Q: The target is the bleomycin resistance protein from a Planctomycetota bacterium.

Target sequence: MAALIKGIPVLPVEDMSATLSFYKEKLGFSEQFRDNDEAPGYVGLKRDSVEIHLSNVGGGLARTVASQTMARFTVEDVDGLYGEYSKHEGVIHPNGKLQQKPWGTREFGVLDPSGVCLTFYHDA

Starting nanobody, numbered sequentially: EVQLQASGGGLVQPGGSLRLSCAASGIKVEYYVMSWYRQAPGKQREVVATIGLLGATIYQDSVEGRFTISRDMAKNTVYLQMNSLKPEDTAVYFCNAKNIFDPYEDYWGQGTQVTVSS

Folding the sequences together gives this model.
């Protein structure tokens, strides 16, 4: 029987250089590949078992698409990750501080430079 | 306490203009996805315009090019500039603030009536 193995979200990007710096330097991702050495339009990133891809959406479309884009990541130690990201000023969104949610998770939120909404959670 | 105070409605002739204001207290408008909705008699409430956390705007097809959503962070106020008004724009207009990180944080203002009639 055929089976899916994993999903890899492709996130829209306005400024690839700024977004790469944000994910690598503040969120702890490592770059796996890029489509173009000098002006990448598509980049693969990985942290632990999580892989994401970044795709440049040029012009004014990036903010529109990104503002409607959300991704959620399951985290084994969400309090520890929150502590790590809190060491960087402005990473944790003011409305996304770590808290228990009525839907049964502990979670916090981050807004990337393009406006993609990232949430990190574990079932509690 | 969160309050969203909508104002600026009124009676206007077709082709006219109005500017709606939504003054917020208890929240910072820049931390919320801010939207204008409208509801005509006997119809479902529908979204008209939205401004996201980083300022991206999205419009219903029927108002694009005629309506402009904007915000003034210093006044903590969201605006809807409505130009080239048509009779089908007649509705009660509502301001909405939604926390994208918490779907249970969803705040509504009281509506302001817009009537477009010759």
């Amino acid at each position: 029987m055929a089976a899916l193995i994993k999903g890899i979200p492709v996130l829209p990007v306005e400024d690839m250089s700024a977004t790469l710096s944000f994910y690598k330097e503040k969120l702890g991702f490592s770059e796996q590949f890029r489509d173009n050495d000098e002006a990448p339009g598509y980049v693969g990133l990985k942290r632990d078992s999580v892989e994401i891809h970044l795709s440049n959406v040029g012009g004014g479309l990036a903010r529109t698409v990104a503002s409607q884009t959300m991704a959620r990541f399951t985290v084994e130690d969400v309090d520890g990750l929150y502590g790590e990201y809190s060491k960087h000023e402005g990473v944790i969104h003011p409305n996304g501080k770590l808290q228990q949610k009525p839907w049964g998770t502990r979670e916090f939120g981050v807004l990337d430079p393009s406006g993609v909404c990232l949430t990190f959670y574990h079932d509690a | 306490e969160v309050q969203l105070q909508a104002s600026g409605g009124g009676l206007v002739q077709p082709g006219g203009s109005l500017r709606l204001s939504c003054a917020a207290s208890g929240i910072k408008v820049e931390y919320y996805v801010m939207s204008w909705y409208r509801q005509a008699p006997g119809k479902q409430r529908e979204v008209v315009a939205t401004i996201g956390l980083l300022g991206a705007t999205i419009y219903q097809d029927s108002v694009e090019g005629r309506f402009t959503i904007s915000r003034d962070m210093a006044k903590n106020t969201v605006y809807l500039q409505m130009n080239s008004l048509k009779p089908e724009d007649t509705a009660v207009y509502f301001c909405n603030a939604k926390n994208i990180f918490d779907p249970y944080e969803d705040y509504w203002g009281q509506g302001t009536q817009v009537t477009v009639s010759s």

A: All structures and binding outcomes here are computed, not measured.

Q: What do the binder swaps A56Q, F101Q and Y104F do in the first trial?

A: They rank far worse than the parent, the starting nanobody, and leave no reliable pose. The parent's Phe101, in CDR3, lies against target His93, Asn95, Gly96, Gly109, Val110 and Cys117. Polar glutamine may fill that space poorly, though the other swaps could contribute.

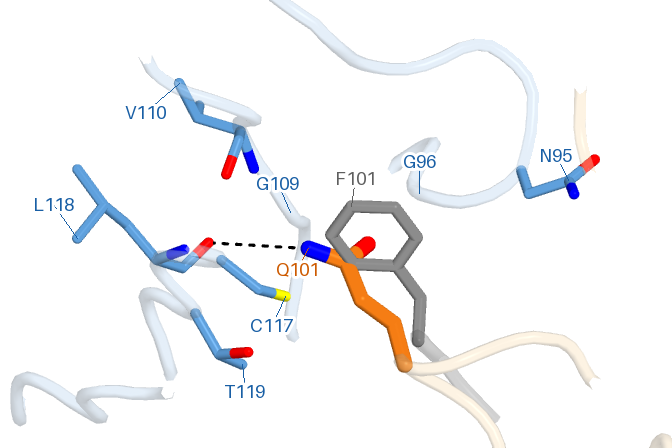
F101Q near target Asn95, Val110 and Cys117, with the old side chain gray, the new one orange and target residues blue. Here and below, any dashes link polar atoms that lie close in one sampled model; the text counts only contacts that most of the models share.

Q: What about Y31L, Y32T, N99Q and D102N?

A: The predicted effect is strongly negative, and the placement is uncertain. Binder Tyr31 and Tyr32, in CDR1, and Asn99 normally gather around target Asn95, while binder Asp102 pairs with target Lys101. This trial removes both rings and that charge.

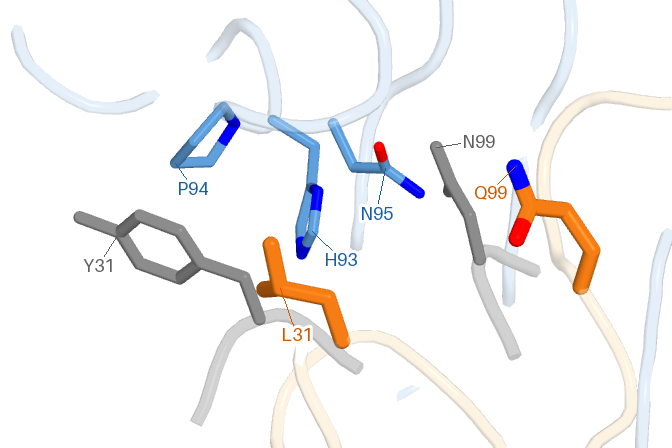
Y31L and N99Q beside target His93, Pro94 and Asn95.

Q: And Y31M, N99A, F101T and D102L?

A: This variant scores far below the parent, without a dependable pose. It gives up the Phe101 ring, the Tyr31 ring that rests on target His93 and Pro94, and the salt bridge to target Lys101. Any of these losses could matter.

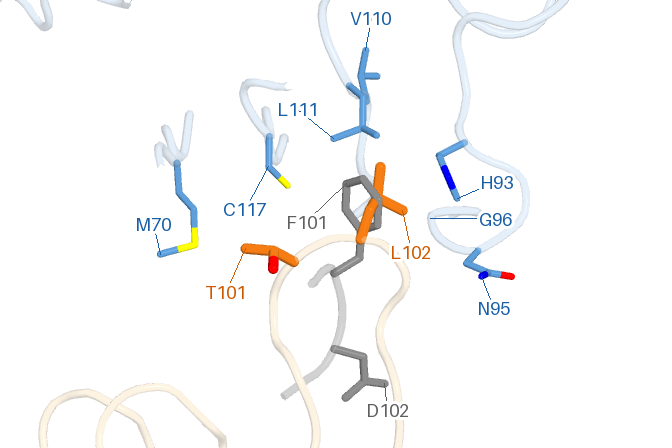
F101T and D102L with target His93, Asn95 and Val110.

Q: How do Y31T, L53F and I100V fare?

A: The modelled interaction gets much weaker, and no pose is convincing. Binder Leu53, in CDR2, normally touches target His93 and Leu111, and binder Ile100 meets target Met70 and Cys117. Phenylalanine may crowd its site, while threonine and valine offer less surface.

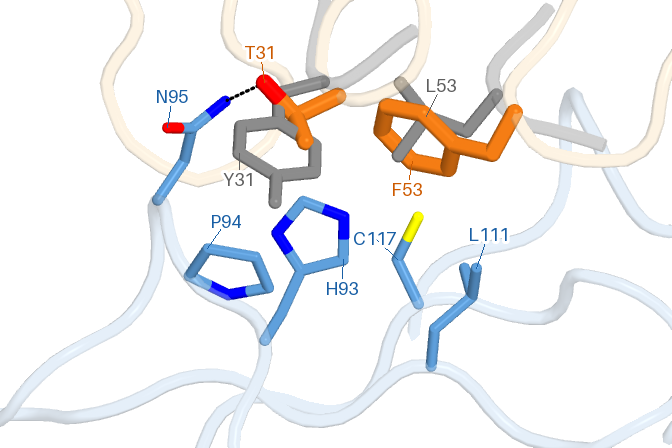
Y31T and L53F near target His93, Pro94 and Leu111.

Q: What comes of Y31W, G52A and F101W?

A: They rank better, and this variant becomes the parent. Binder Trp101 keeps the phenylalanine's contacts, reaches target Leu111 and hydrogen-bonds to the backbone of target Leu118, as its ring NH allows. Binder Trp31 adds packing against target Asn95, and the new Ala52 grazes target Ser67, although binder Leu53 loses target His93. The credit cannot be divided among the swaps.

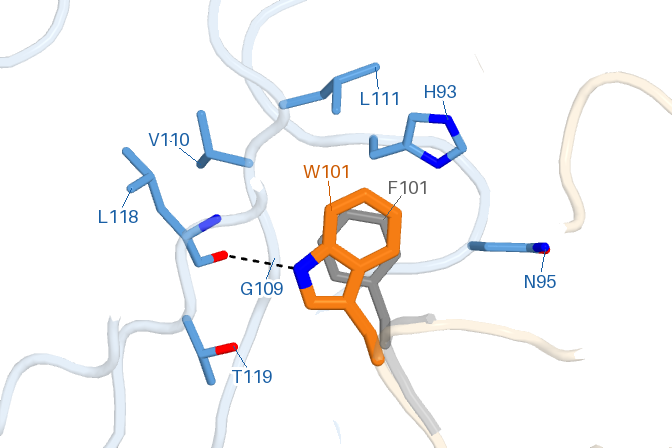
F101W among target His93, Val110, Leu111 and Leu118.

Q: Next, L54M, A56S, D102E and Y104P?

A: Together they are predicted to be very harmful, with no trustworthy pose. The parent's Leu54 nestles against target Arg63, Leu111 and Gly115, and its Tyr104 lies on target Pro102 and Trp103. Methionine may fit less snugly, and proline both removes a ring and constrains the loop.

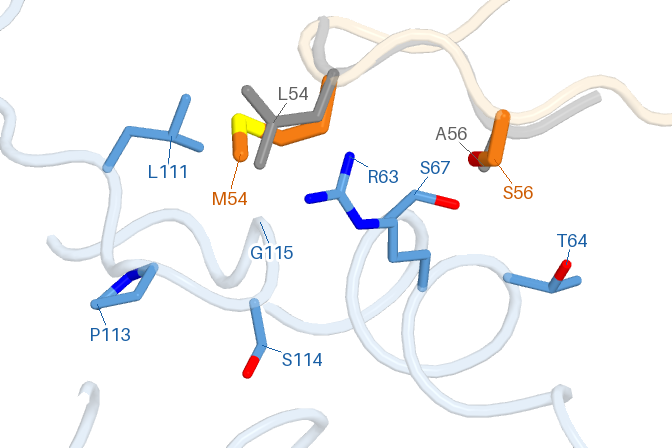
L54M and A56S near target Arg63, Leu111 and Gly115.

Q: What happens with I58Q, N99Q, I100V and W101T?

A: The design ranks far worse and cannot be placed with confidence. Threonine is probably too small to replace binder Trp101. Also at risk are binder Asn99's hydrogen bond to the target Asn95 backbone and binder Ile58's contact with target Gln68.

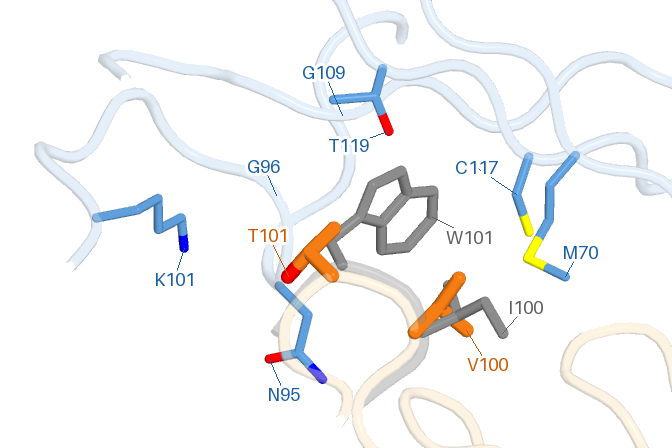
W101T and I100V, laid onto the parent's pose, near target Met70, Asn95 and Cys117.

Q: And W31V, L54N and W101Q?

A: The predicted effect is sharply negative, and the pose is unresolved. The binder loses both tryptophans that flank target His93 and Asn95, and a polar residue replaces its leucine beside target Leu111. Lost hydrophobic packing is a plausible cause.

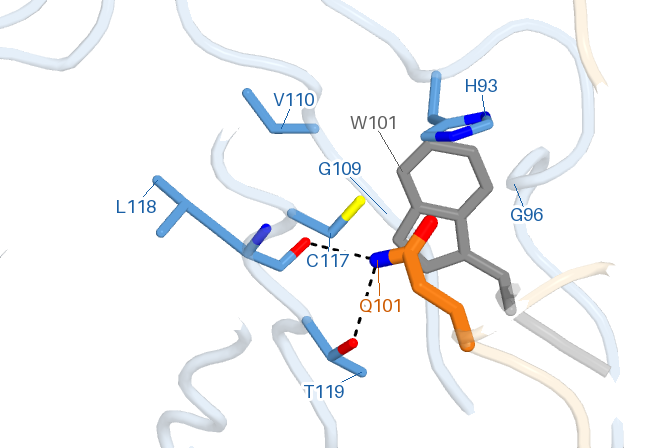
W101Q with target His93, Val110 and Leu118.

Q: How about W101Y, D102N and Y104F?

A: They score far below the parent. Binder Tyr101 hydrogen-bonds to the target Val110 backbone but loses target Leu111, Cys117 and Leu118. Neutral Asn102 cannot keep the salt bridge to target Lys101, and binder Phe104 lets go of target Trp103. An aromatic ring at 101 is apparently not enough.

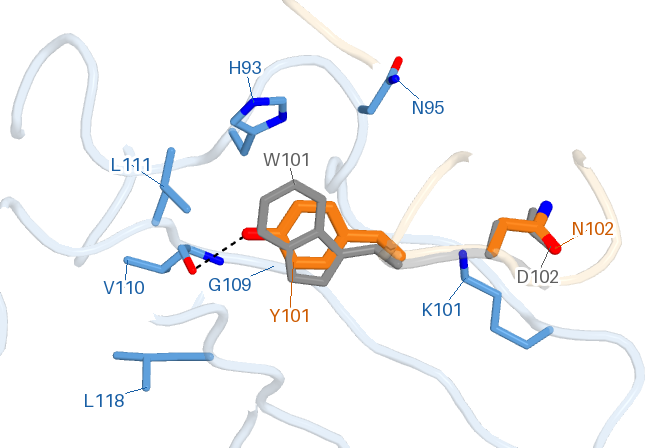
W101Y and D102N near target Lys101, Val110 and Leu111.

Q: What do W31Y, K98L, W101F and Y104E do?

A: They are predicted to be harmless, ranking about level, so the parent stays. Binder positions 31 and 101 regain their starting residues and contacts, and position 98 has no stable target contact either way. Binder Glu104 only brushes target Pro102, and binder Pro103 leaves target Trp103. The lost contacts do not explain the unchanged rank, but they suggest the tyrosine at 104 is dispensable.

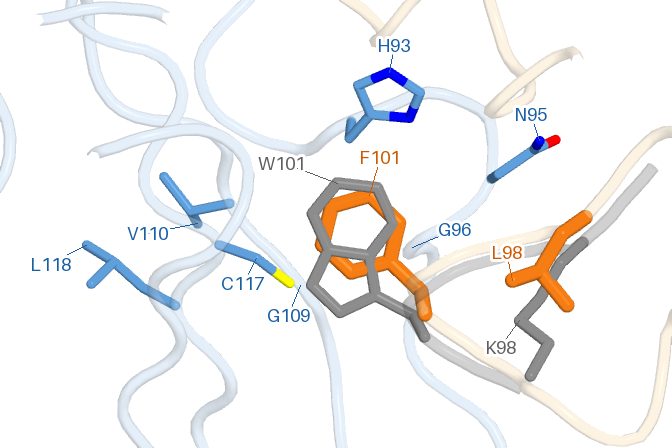
W101F and K98L, with target His93, Val110 and Cys117.

Q: What about A52T, N99I and I100R?

A: The modelled interaction gets far weaker. Binder Thr52 settles against target Ser67, and binder Arg100 hydrogen-bonds to that serine's backbone but loses target Met70. Binder Ile99 lacks the asparagine's hydrogen bond to target Asn95, and binder Trp31 stops packing there. Loosening around that target loop may outweigh the gains.

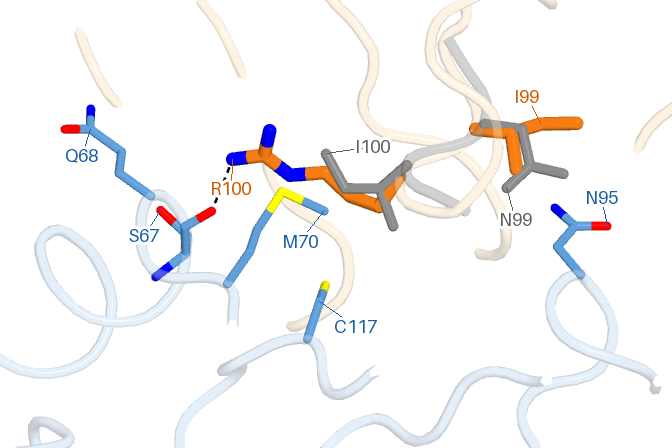
I100R and N99I near target Ser67, Met70 and Asn95.

Q: And Y32W, I100P, D102W and Y104E?

A: This variant scores far above the parent and replaces it. Binder Trp102 trades the aspartate's salt bridge for packing against target Gly96, Gln99, Lys101, Glu107 and Phe108, plus a hydrogen bond to Glu107. Binder Glu105 now pairs with target Lys101, and binder Trp101 adds target Thr119 and a hydrogen bond to the Val110 backbone.

Binder Trp32 stays on target Asn95, Pro100 keeps target Cys117 but not Met70, and Glu104 makes only glancing contact. The broad tryptophan face at 102 is a likely contributor, and proline may stiffen the loop, but neither is tested alone.

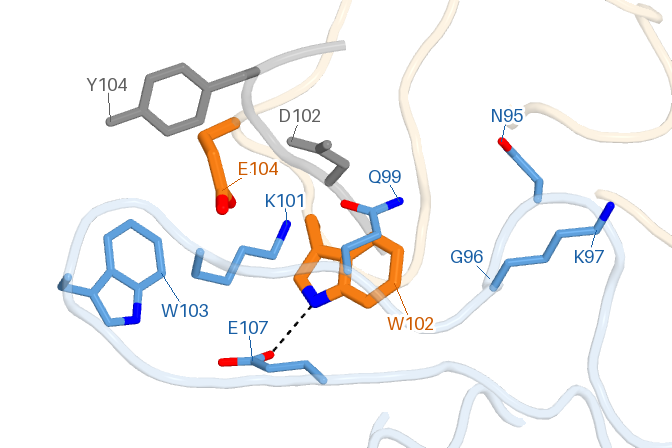
D102W and Y104E with target Gln99, Lys101, Trp103 and Glu107.

Q: What follows from L54I, N99D, E104L and E105M?

A: The result ranks much worse. Binder Ile54 keeps the leucine's contacts, but binder Met105 loses the salt bridge to target Lys101, and Leu104 finds no steady partner. Binder Asp99 touches target Asn95 without the former backbone hydrogen bond, and binder Trp101 loses its bond to target Val110. These polar losses seem likelier causes than the isoleucine.

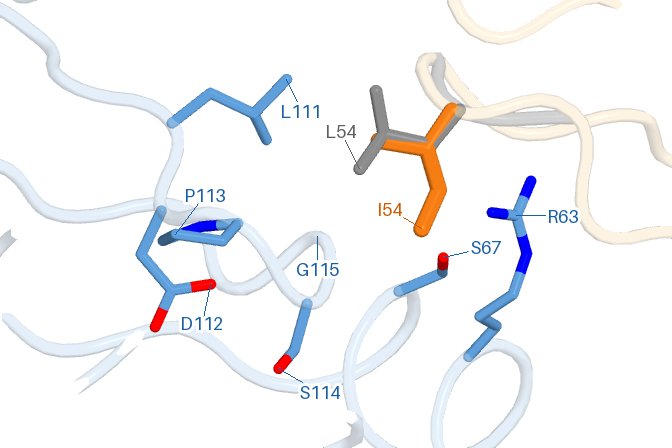
L54I beside target Arg63, Leu111 and Gly115.

Q: How do W32P, L54Q and A56I turn out?

A: They are predicted to be highly harmful, and no credible pose emerges. Proline removes the binder's ring from target Asn95 and may distort CDR1. Glutamine brings polarity beside target Leu111, and isoleucine may be too bulky where binder Ala56 meets target Arg63.

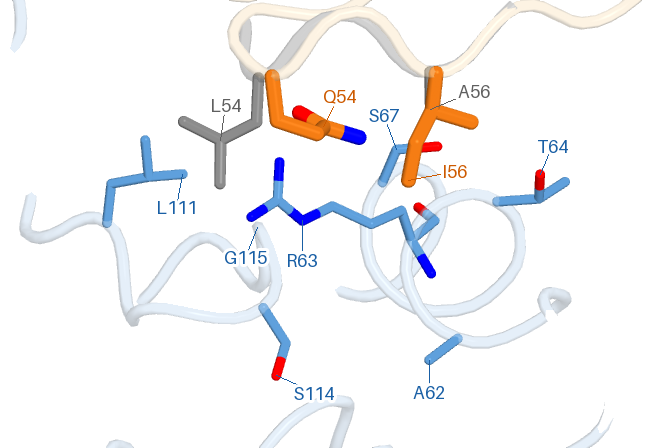
L54Q and A56I, laid onto the parent's pose, near target Arg63, Leu111 and Gly115.

Q: And N99Y, W102L and E105L?

A: The modelled interaction gets much weaker. Binder Tyr99 keeps the backbone hydrogen bond to target Asn95 and adds one to target Lys101. However, both new leucines rest only on target Trp103, giving up the tryptophan's site around target Glu107 and the glutamate's salt bridge. The new contacts apparently cannot compensate.

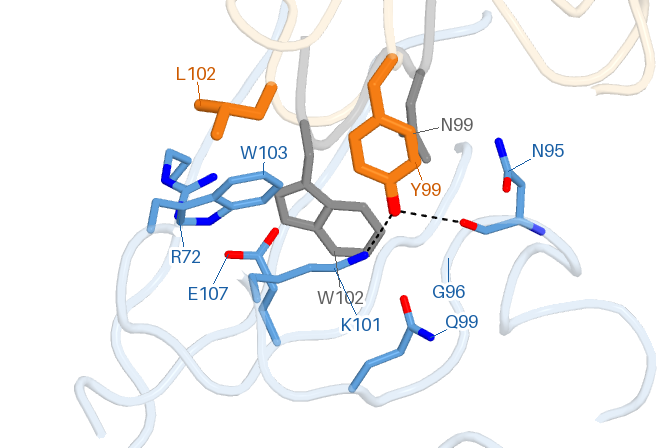
W102L and N99Y near target Asn95, Lys101, Trp103 and Glu107.

Q: Which design is best overall?

A: The one carrying Y31W, Y32W, G52A, I100P, F101W, D102W and Y104E. It ranks far better than the start, with a confidently predicted interface.

Its sequence: EVQLQASGGGLVQPGGSLRLSCAASGIKVEWWVMSWYRQAPGKQREVVATIALLGATIYQDSVEGRFTISRDMAKNTVYLQMNSLKPEDTAVYFCNAKNPWWPEEDYWGQGTQVTVSS

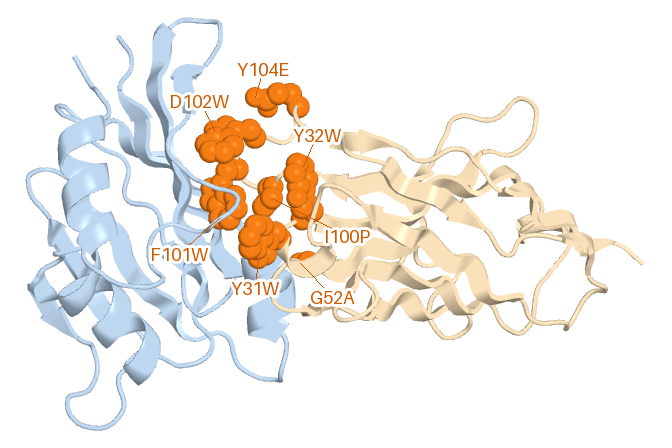
The final complex, with the target pale blue, the binder pale orange and side chains that differ from the start as orange spheres.

Q: What does this target want from a binder?

A: The predictions favor a core of large aromatic residues. Binder position 101 takes tryptophan or phenylalanine against target His93, Asn95, Val110 and Cys117. Tryptophan at 102 covers the patch around target Glu107, and tryptophan or tyrosine at 31 and 32 lines the target loop carrying Asn95.

Around that core, they favor binder Asn99 for its hydrogen bond to the target backbone, an acidic partner such as Glu105 for target Lys101, and binder Leu53 and Leu54 against target Leu111. Proline suits binder position 100, and 104 needs no ring.

They disfavor smaller, nonaromatic residues at binder positions 31, 32 and 101, replacing Leu54 or Asn99, and leaving target Lys101 without a charged partner. Every trial combines several swaps, so these preferences remain inferences.